The starting design is a 94-residue minibinder that lays two helices against a mostly helical patch of its target, the S23 ribosomal protein from Bacteroidota.

Target: MRDYKKYKVWELGHKISSMIYKLTSVFPKEEIYSLTSQMRRASYSIPSNIVEGCGRETDQEFKRYLTITRGSATELEYFLFLVKDLGIINQNDFDKVNENVNRVKRCLNNLINKI

Starting design: MSRLERLAREVRRKVREVRGFKDDSNNEAEDAIIRALLRFVRFAREFVKKLKSKNPKRFERQKKITLKVLKDAEKFLLRKLRRRAEARRRRRRR

Computed backbone of the complex, before any changes:
């Protein structure tokens, strides 16, 4: 079994989860709490699926969880565009988080290709 | 461009990307992308339905347009997943 803490992609996913928690903590509660919930779920799914994949016995299973992780990163990206377009977050906050999401996607592609 | 117009435009763009995925592909990453977009579109439909505006005339017209884009996207994505699942079944029988 693999040690998830040794993977850059897990570290980036963990960082994204922290950034999303902080970002969404200032969202207006009454109208958009469901956005907060969805964004937090998508964000912590990134490190969680990497950890789950590291606990699997085969490279094929590990790749499957990395593929699922790519889906979670893509879903978070969709929500980031939504909250930016709705004016809930500004361009600077979007850019900071989305840059890290793109780094995760690149790391996932590289890792999947190496396996 | 209004915020709802941008949302509709982005959804159309993402759907066009998914249209390019072959139905007979066994690419799990493509399936993950389709499912992520579907979850987003379903959420966005419900979220947009609840939006209100001080100046309702123009806003309500664009809201209707955006909801139609989201509804059509949802129908397409469900059909796309169904067709890809059917293609996988045919391959397994061979």
């Amino acid at each position: 079994m693999r040690d998830y803490k040794k993977y850059k992609v897990w570290e980036l996913g963990h960082k994204i989860s922290s950034m999303i928690y902080k970002l969404t903590s200032v969202f207006p509660k009454e109208e958009i709490y469901s956005l907060t919930s969805q964004m937090r779920r998508a964000s912590y799914s990134i490190p969680s699926n990497i950890v789950e994949g590291c606990g699997r016995e085969t490279d094929q299973e590990f790749k499957r969880y990395l593929t699922i992780t790519r889906g979670s990163a893509t879903e978070l990206e969709y929500f980031l565009f939504l909250v930016k377009d709705l004016g809930i977050i500004n361009q600077n906050d979007f850019d900071k988080v989305n840059e890290n999401v793109n780094r995760v996607k690149r790391c996932l592609n590289n890792l999947i290709n190496k396996i | 461009m209004s915020r709802l117009e941008r949302l509709a435009r982005e959804v159309r763009r993402k759907v066009r990307e998914v249209r390019g995925f072959k139905d007979d592909s066994n690419n799990e990453a493509e399936d993950a992308i389709i499912r992520a977009l579907l979850r987003f579109v379903r959420f966005a439909r419900e979220f947009v339905k609840k939006l209100k505006s001080k100046n309702p005339k123009r806003f309500e017209r664009q809201k209707k347009i955006t909801l139609k884009v989201l509804k059509d996207a949802e129908k397409f994505l469900l059909r796309k997943l169904r067709r890809r699942a059917e293609a996988r079944r045919r391959r397994r029988r061979r």

The binder's first helix reaches target Tyr78, Leu82, Asp85 and Leu86. Its second lines up Phe40, Phe43 and Phe47 along a largely hydrophobic surface, with Arg39 forming a salt bridge to target Glu75. All structures and effects on binding here come from computer prediction, not laboratory experiments.

## Mutant 1

What happens when binder Val11 changes to Thr?

Result: Predicted affinity falls. Val11 has no steady target contact, and the mutant cannot be placed reliably, so contacts do not explain the loss.

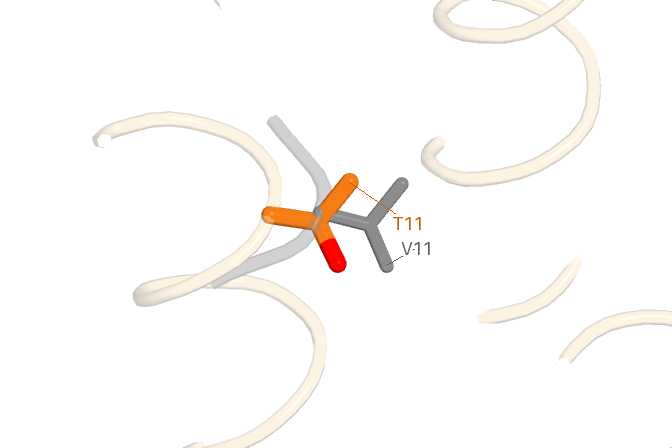
Val11 to Thr, with the old side chain gray and the new orange; target residues, blue in these close-ups, are too distant to appear here. Each close-up shows one of several predicted models, with close polar atoms joined by dashes; the text goes by what most predictions agree on, which may be fewer bonds.

## Mutant 2

How does the binder respond to Arg3 to Ala with Arg6 to Tyr?

Result: Predicted binding is weaker, with no dependable pose. Both arginines lie against target Asp85, and Arg6 forms a salt bridge with it. Removing positive charge beside this acid may contribute.

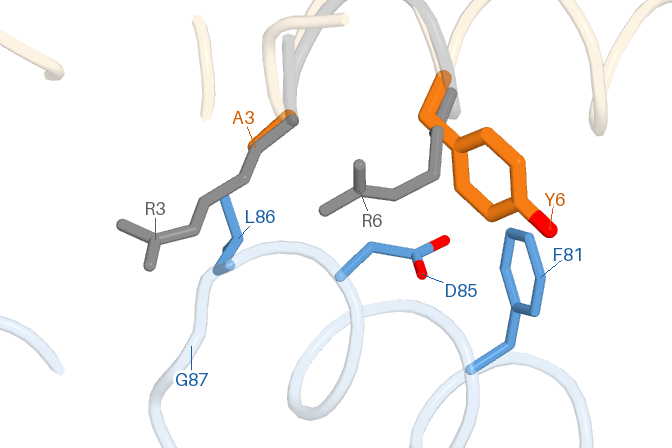
Arg3 to Ala and Arg6 to Tyr, beside target Asp85 and Leu86.

## Mutant 3

What follows from Phe40 to Gln and Leu51 to Ile?

Result: The binder is predicted to bind far more weakly, and its placement becomes uncertain. Phe40 nestles against target Tyr78, Phe79 and Leu82, while the loop residue Leu51 only grazes Leu86. A polar amide may suit that oily patch poorly.

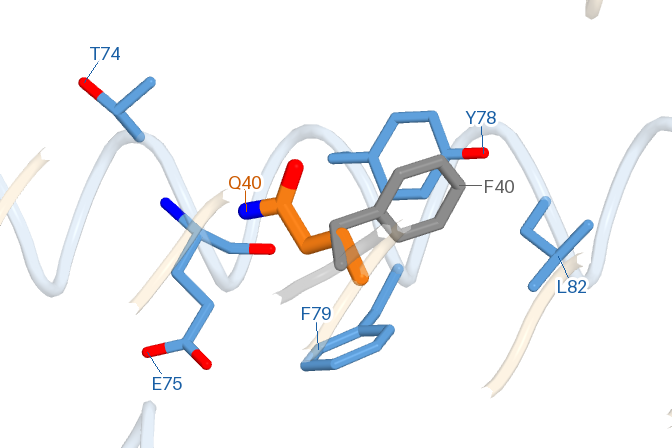
Phe40 to Gln, near target Tyr78, Phe79 and Leu82.

## Mutant 4

Where do Arg6 to Met, Phe43 to Leu and Leu51 to Asn lead?

Result: These edits are expected to reduce affinity, and no clear pose emerges. Met cannot keep Arg6's salt bridge, and Leu offers less surface than Phe43 spreads over target Ser34, Leu35, Gln38, Phe79 and Leu82. Either could matter, as could the loop edit.

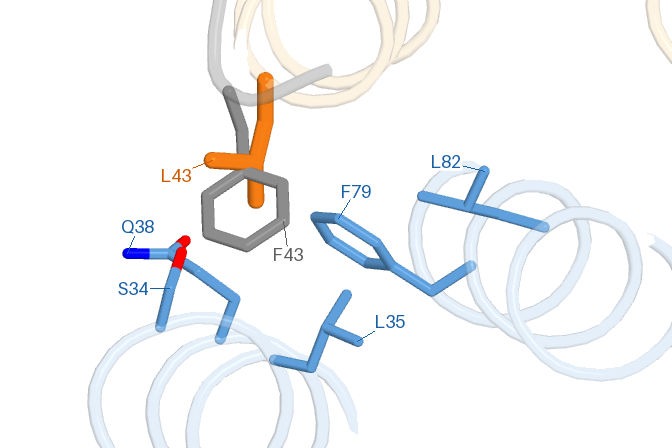
Phe43 to Leu, among target Leu35, Gln38 and Phe79.

## Mutant 5

What does Phe40 to Ala do alone?

Result: Predicted affinity falls sharply, leaving no reliable pose. This design appears to depend on the ring's contact with target Tyr78, Phe79 and Leu82.

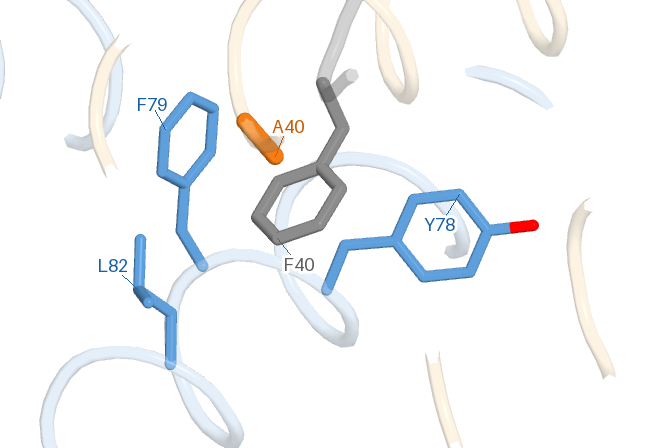
Phe40 to Ala, facing target Tyr78, Phe79 and Leu82.

## Mutant 6

How do Leu7 to Ile, Leu37 to Phe and Leu51 to Asp fare?

Result: Predicted binding is much weaker, and the complex is poorly defined. In the baseline, still the starting design, Leu7 touches target Leu82 and Leu37 touches Tyr78. Reshaping these contacts could spoil the fit, but so might the new charge in the loop.

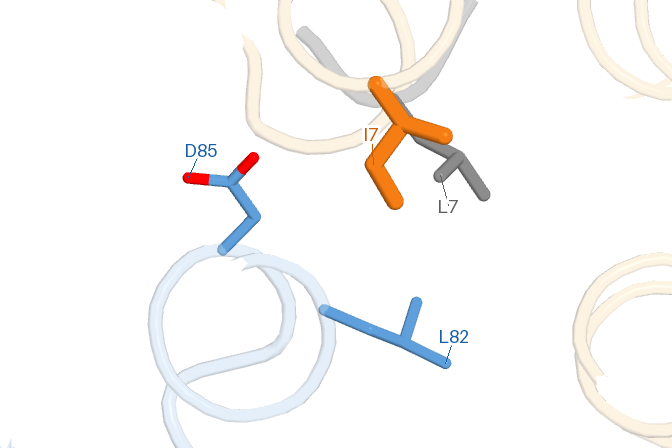
Leu7 to Ile, near target Leu82 and Asp85.

## Mutant 7

What comes of Glu28 to Phe, Ile33 to Leu and Phe43 to Tyr?

Result: The mutant is predicted to bind far worse and finds no convincing position. Glu28 and Ile33 only skim the target, whereas Phe43 is closely packed. Its added hydroxyl may be awkward there, though the edit is not isolated.

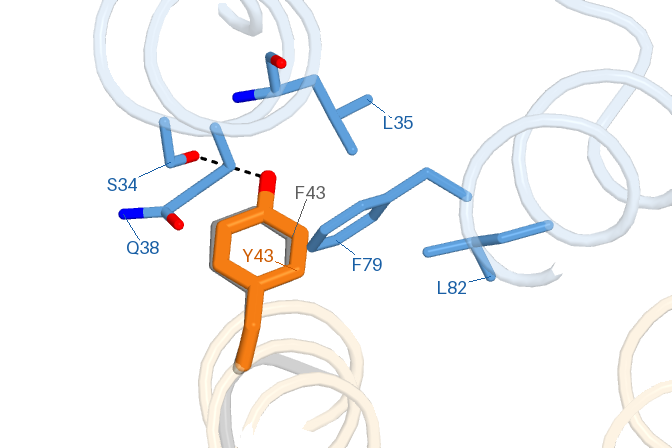
Phe43 to Tyr, among target Leu35, Gln38 and Phe79.

## Mutant 8

What is the effect of Leu7 to Phe with Ala29 to Leu?

Result: Predicted affinity rises sharply, and this becomes the baseline. Phe7 keeps the contact with target Leu82 and adds Asp85. Leu29 rests against target Arg70, which Ala only brushed. Elsewhere, binder Lys14 gains target Phe81, while Arg6 loses its salt bridge. Both larger side chains plausibly fill spare room, so they share the credit.

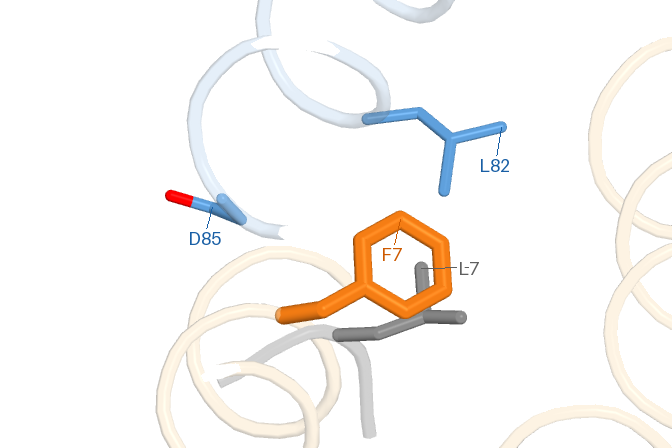
Leu7 to Phe, beside target Leu82 and Asp85.

## Mutant 9

How does Phe47 to Lys affect the complex?

Result: The binder is predicted to bind much more weakly, with no trustworthy pose. Phe47 covers target Ile32, Leu35 and Leu86, a hydrophobic cluster that probably accommodates a charge poorly.

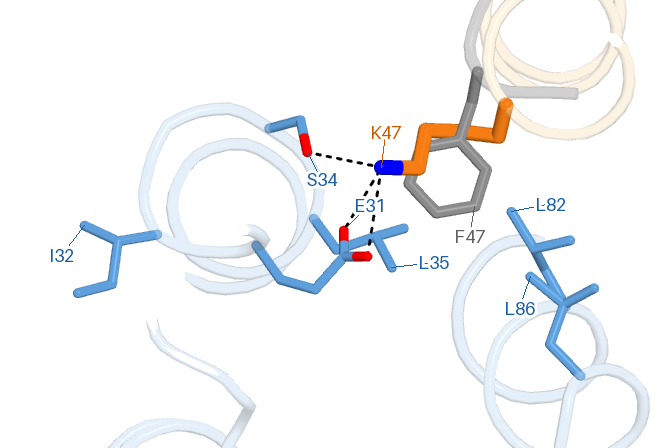
Phe47 to Lys, near target Ile32, Leu35 and Leu86.

## Mutant 10

What happens with Lys14 to Phe, Glu28 to Pro and Phe40 to Ala?

Result: Predicted binding is far weaker, and the pose is unresolved. The edits remove the salt bridges from Lys14 to target Glu77 and from Glu28 to target Arg64, along with the ring at position 40. Proline may also disturb the helix.

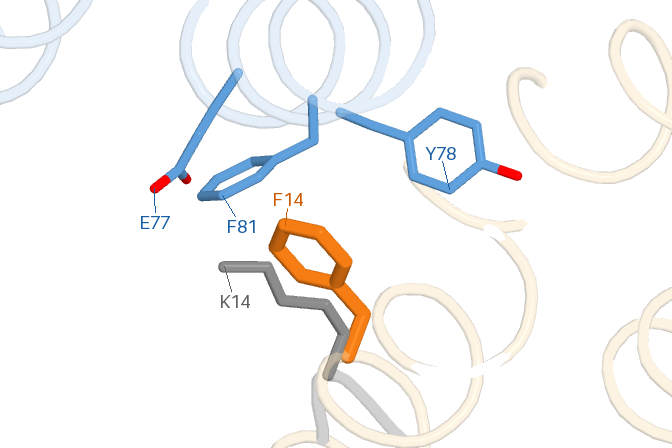
Lys14 to Phe, near target Glu77, Tyr78 and Phe81.

## Mutant 11

What do Phe47 to Ile and Leu51 to Trp accomplish?

Result: Predicted affinity falls. Ile47 touches target Leu82 instead of Ile32, Leu35 and Leu86, while Trp51 reaches Ile32, Leu86 and Ile88. Binder Lys14 loses target Phe81 and sits near the like-charged Lys105. The new contacts apparently do not repay these changes.

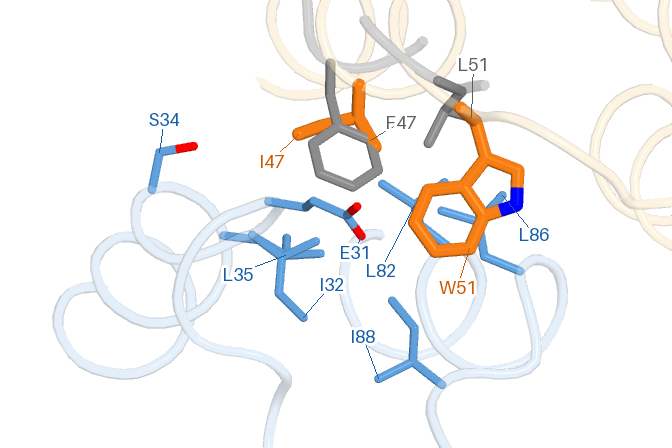
Phe47 to Ile and Leu51 to Trp, around target Ile32, Leu86 and Ile88.

## Mutant 12

What if Ala36 changes to Gly?

Result: This edit is expected to enhance affinity greatly, and it joins the baseline. Ala36 presses on target Gly71, Thr74 and Glu75, whereas Gly makes only light contact. Binder Leu29 now also reaches target Asn109 and Ile112, and Ala32 meets Arg70, although Lys14 loses Phe81. Glycine usually destabilizes helices, but removing the methyl may let this one settle more favorably against the target.

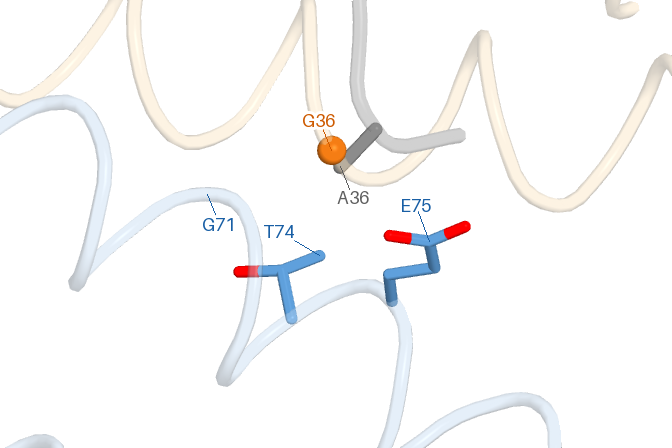
Ala36 to Gly, opposite target Gly71, Thr74 and Glu75.

## Mutant 13

How does the baseline take Phe7 to Ile with Phe40 to Trp?

Result: The mutant is predicted to bind much worse and cannot be positioned with confidence. Ile may not reproduce Phe7's coverage of target Leu82 and Asp85, and Trp may crowd Glu75, Tyr78, Phe79 and Leu82. The two effects cannot be separated.

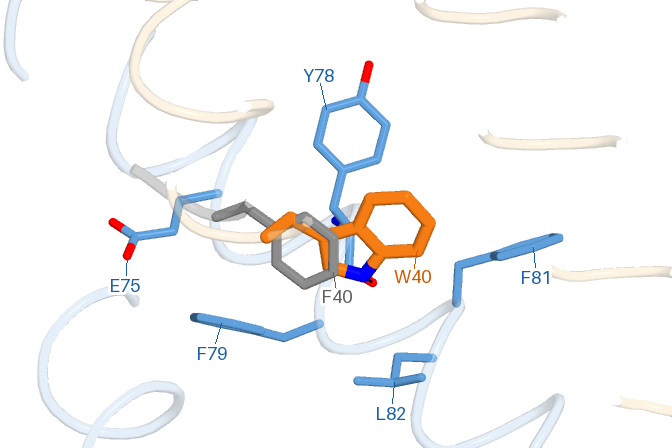
Phe40 to Trp, near target Glu75, Tyr78, Phe79 and Leu82.

## Mutant 14

What does Lys14 to Phe do by itself?

Result: Predicted affinity falls steeply, with no reliable pose. In this baseline Lys14 contacts only target Tyr78. A flexible, positive side chain probably suits the neighborhood of target Glu77 better than a rigid ring.

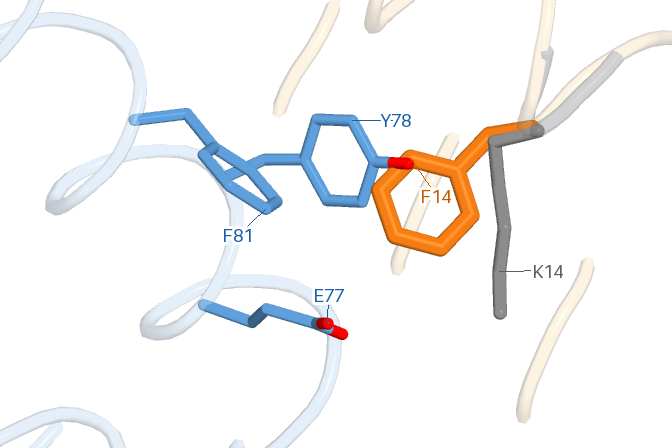
Lys14 to Phe, overlaid on the baseline's pose near target Glu77, Tyr78 and Phe81.

## Mutant 15

What results from Glu10 to Thr, Val11 to Thr and Phe40 to Ala?

Result: The binder is predicted to bind more tightly, and all three edits are carried forward. Thr10 keeps its contact with target Phe81 and trades a backbone hydrogen bond with Tyr78 for a hydrogen bond to Asp85. Thr11 hydrogen-bonds to Tyr78, which Val hardly reached. Ala40 retains target Glu75, Tyr78 and Phe79 but loses Leu82. Binder Phe7 gains Tyr78, and Lys14 regains Glu77 and Phe81, while a few other contacts lapse.

Thr11 and Ala40 each lower predicted affinity when placed alone in the starting design. Here, Gly36 and Thr10 may allow an arrangement in which they fit, though no single edit can claim the gain.

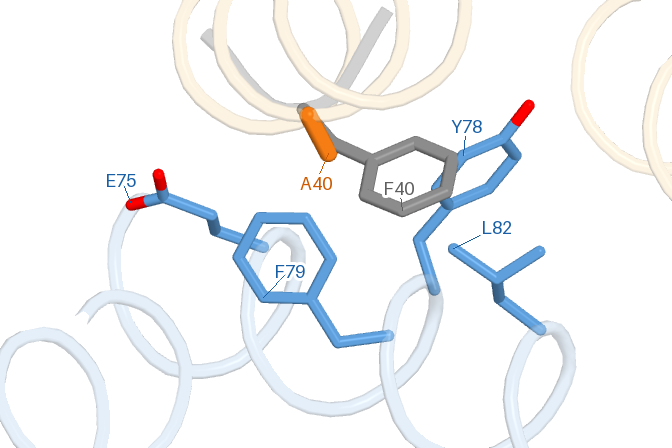
Phe40 to Ala, facing target Glu75, Tyr78, Phe79 and Leu82.

## Mutant 16

What changes with Phe7 to Tyr, Phe43 to Trp and Phe47 to Tyr?

Result: Predicted affinity is about the same, so the baseline stays. Tyr7 adds a hydrogen bond to target Tyr78 but loses Asp85. Trp43 keeps the same partners as Phe. Tyr47 retains target Leu35, gives up Ile32 and hydrogen-bonds to Glu31. Gains and losses may cancel.

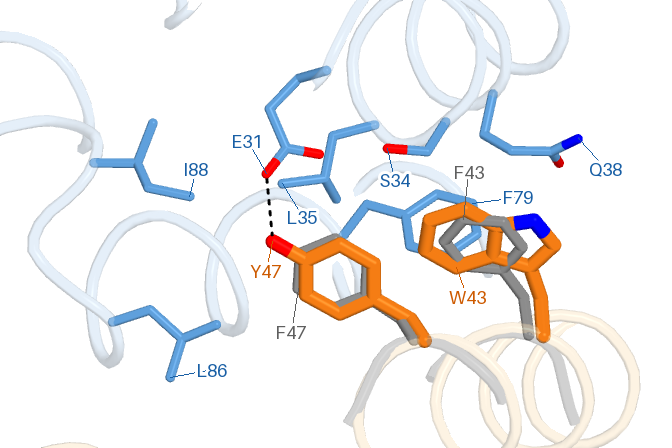
Phe43 to Trp and Phe47 to Tyr, near target Glu31, Leu35, Gln38 and Phe79.

## What the target wants

The best design is mutant 15, which carries Phe7, Thr10, Thr11, Leu29, Gly36 and Ala40. It has a confidently modelled interface and is predicted to bind far better than the start.

Final design: MSRLERFARTTRRKVREVRGFKDDSNNELEDAIIRGLLRAVRFAREFVKKLKSKNPKRFERQKKITLKVLKDAEKFLLRKLRRRAEARRRRRRR

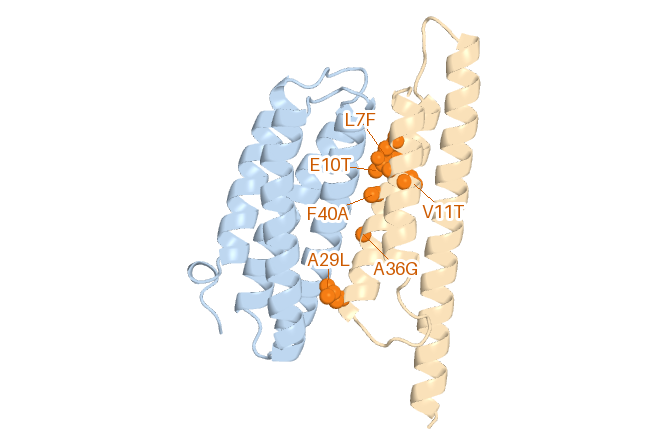
The final complex, with the target pale blue, the binder pale orange and side chains that differ from the start as orange spheres.

The predictions favor aromatic rings at binder position 7, against target Tyr78 and Leu82, and at 43 and 47, around target Leu35. They favor a hydrophobic side chain such as Leu at 29, reaching target Arg70 and Ile112, and Gly at 36, where the helices pass closely.

Polar contacts complete the modelled interface: binder Thr10 with target Asp85, Thr11 with Tyr78, Lys14 with Glu77, and Arg39 with Glu75. Position 40 depends on its surroundings, favoring Phe over Ala in the starting design but accepting Ala alongside Gly36 and the two threonines.

The clearest things to avoid are Lys at 47 and Phe at 14. Ile at 7 and Gln or Trp at 40 are also suspect, although each appears only together with other edits.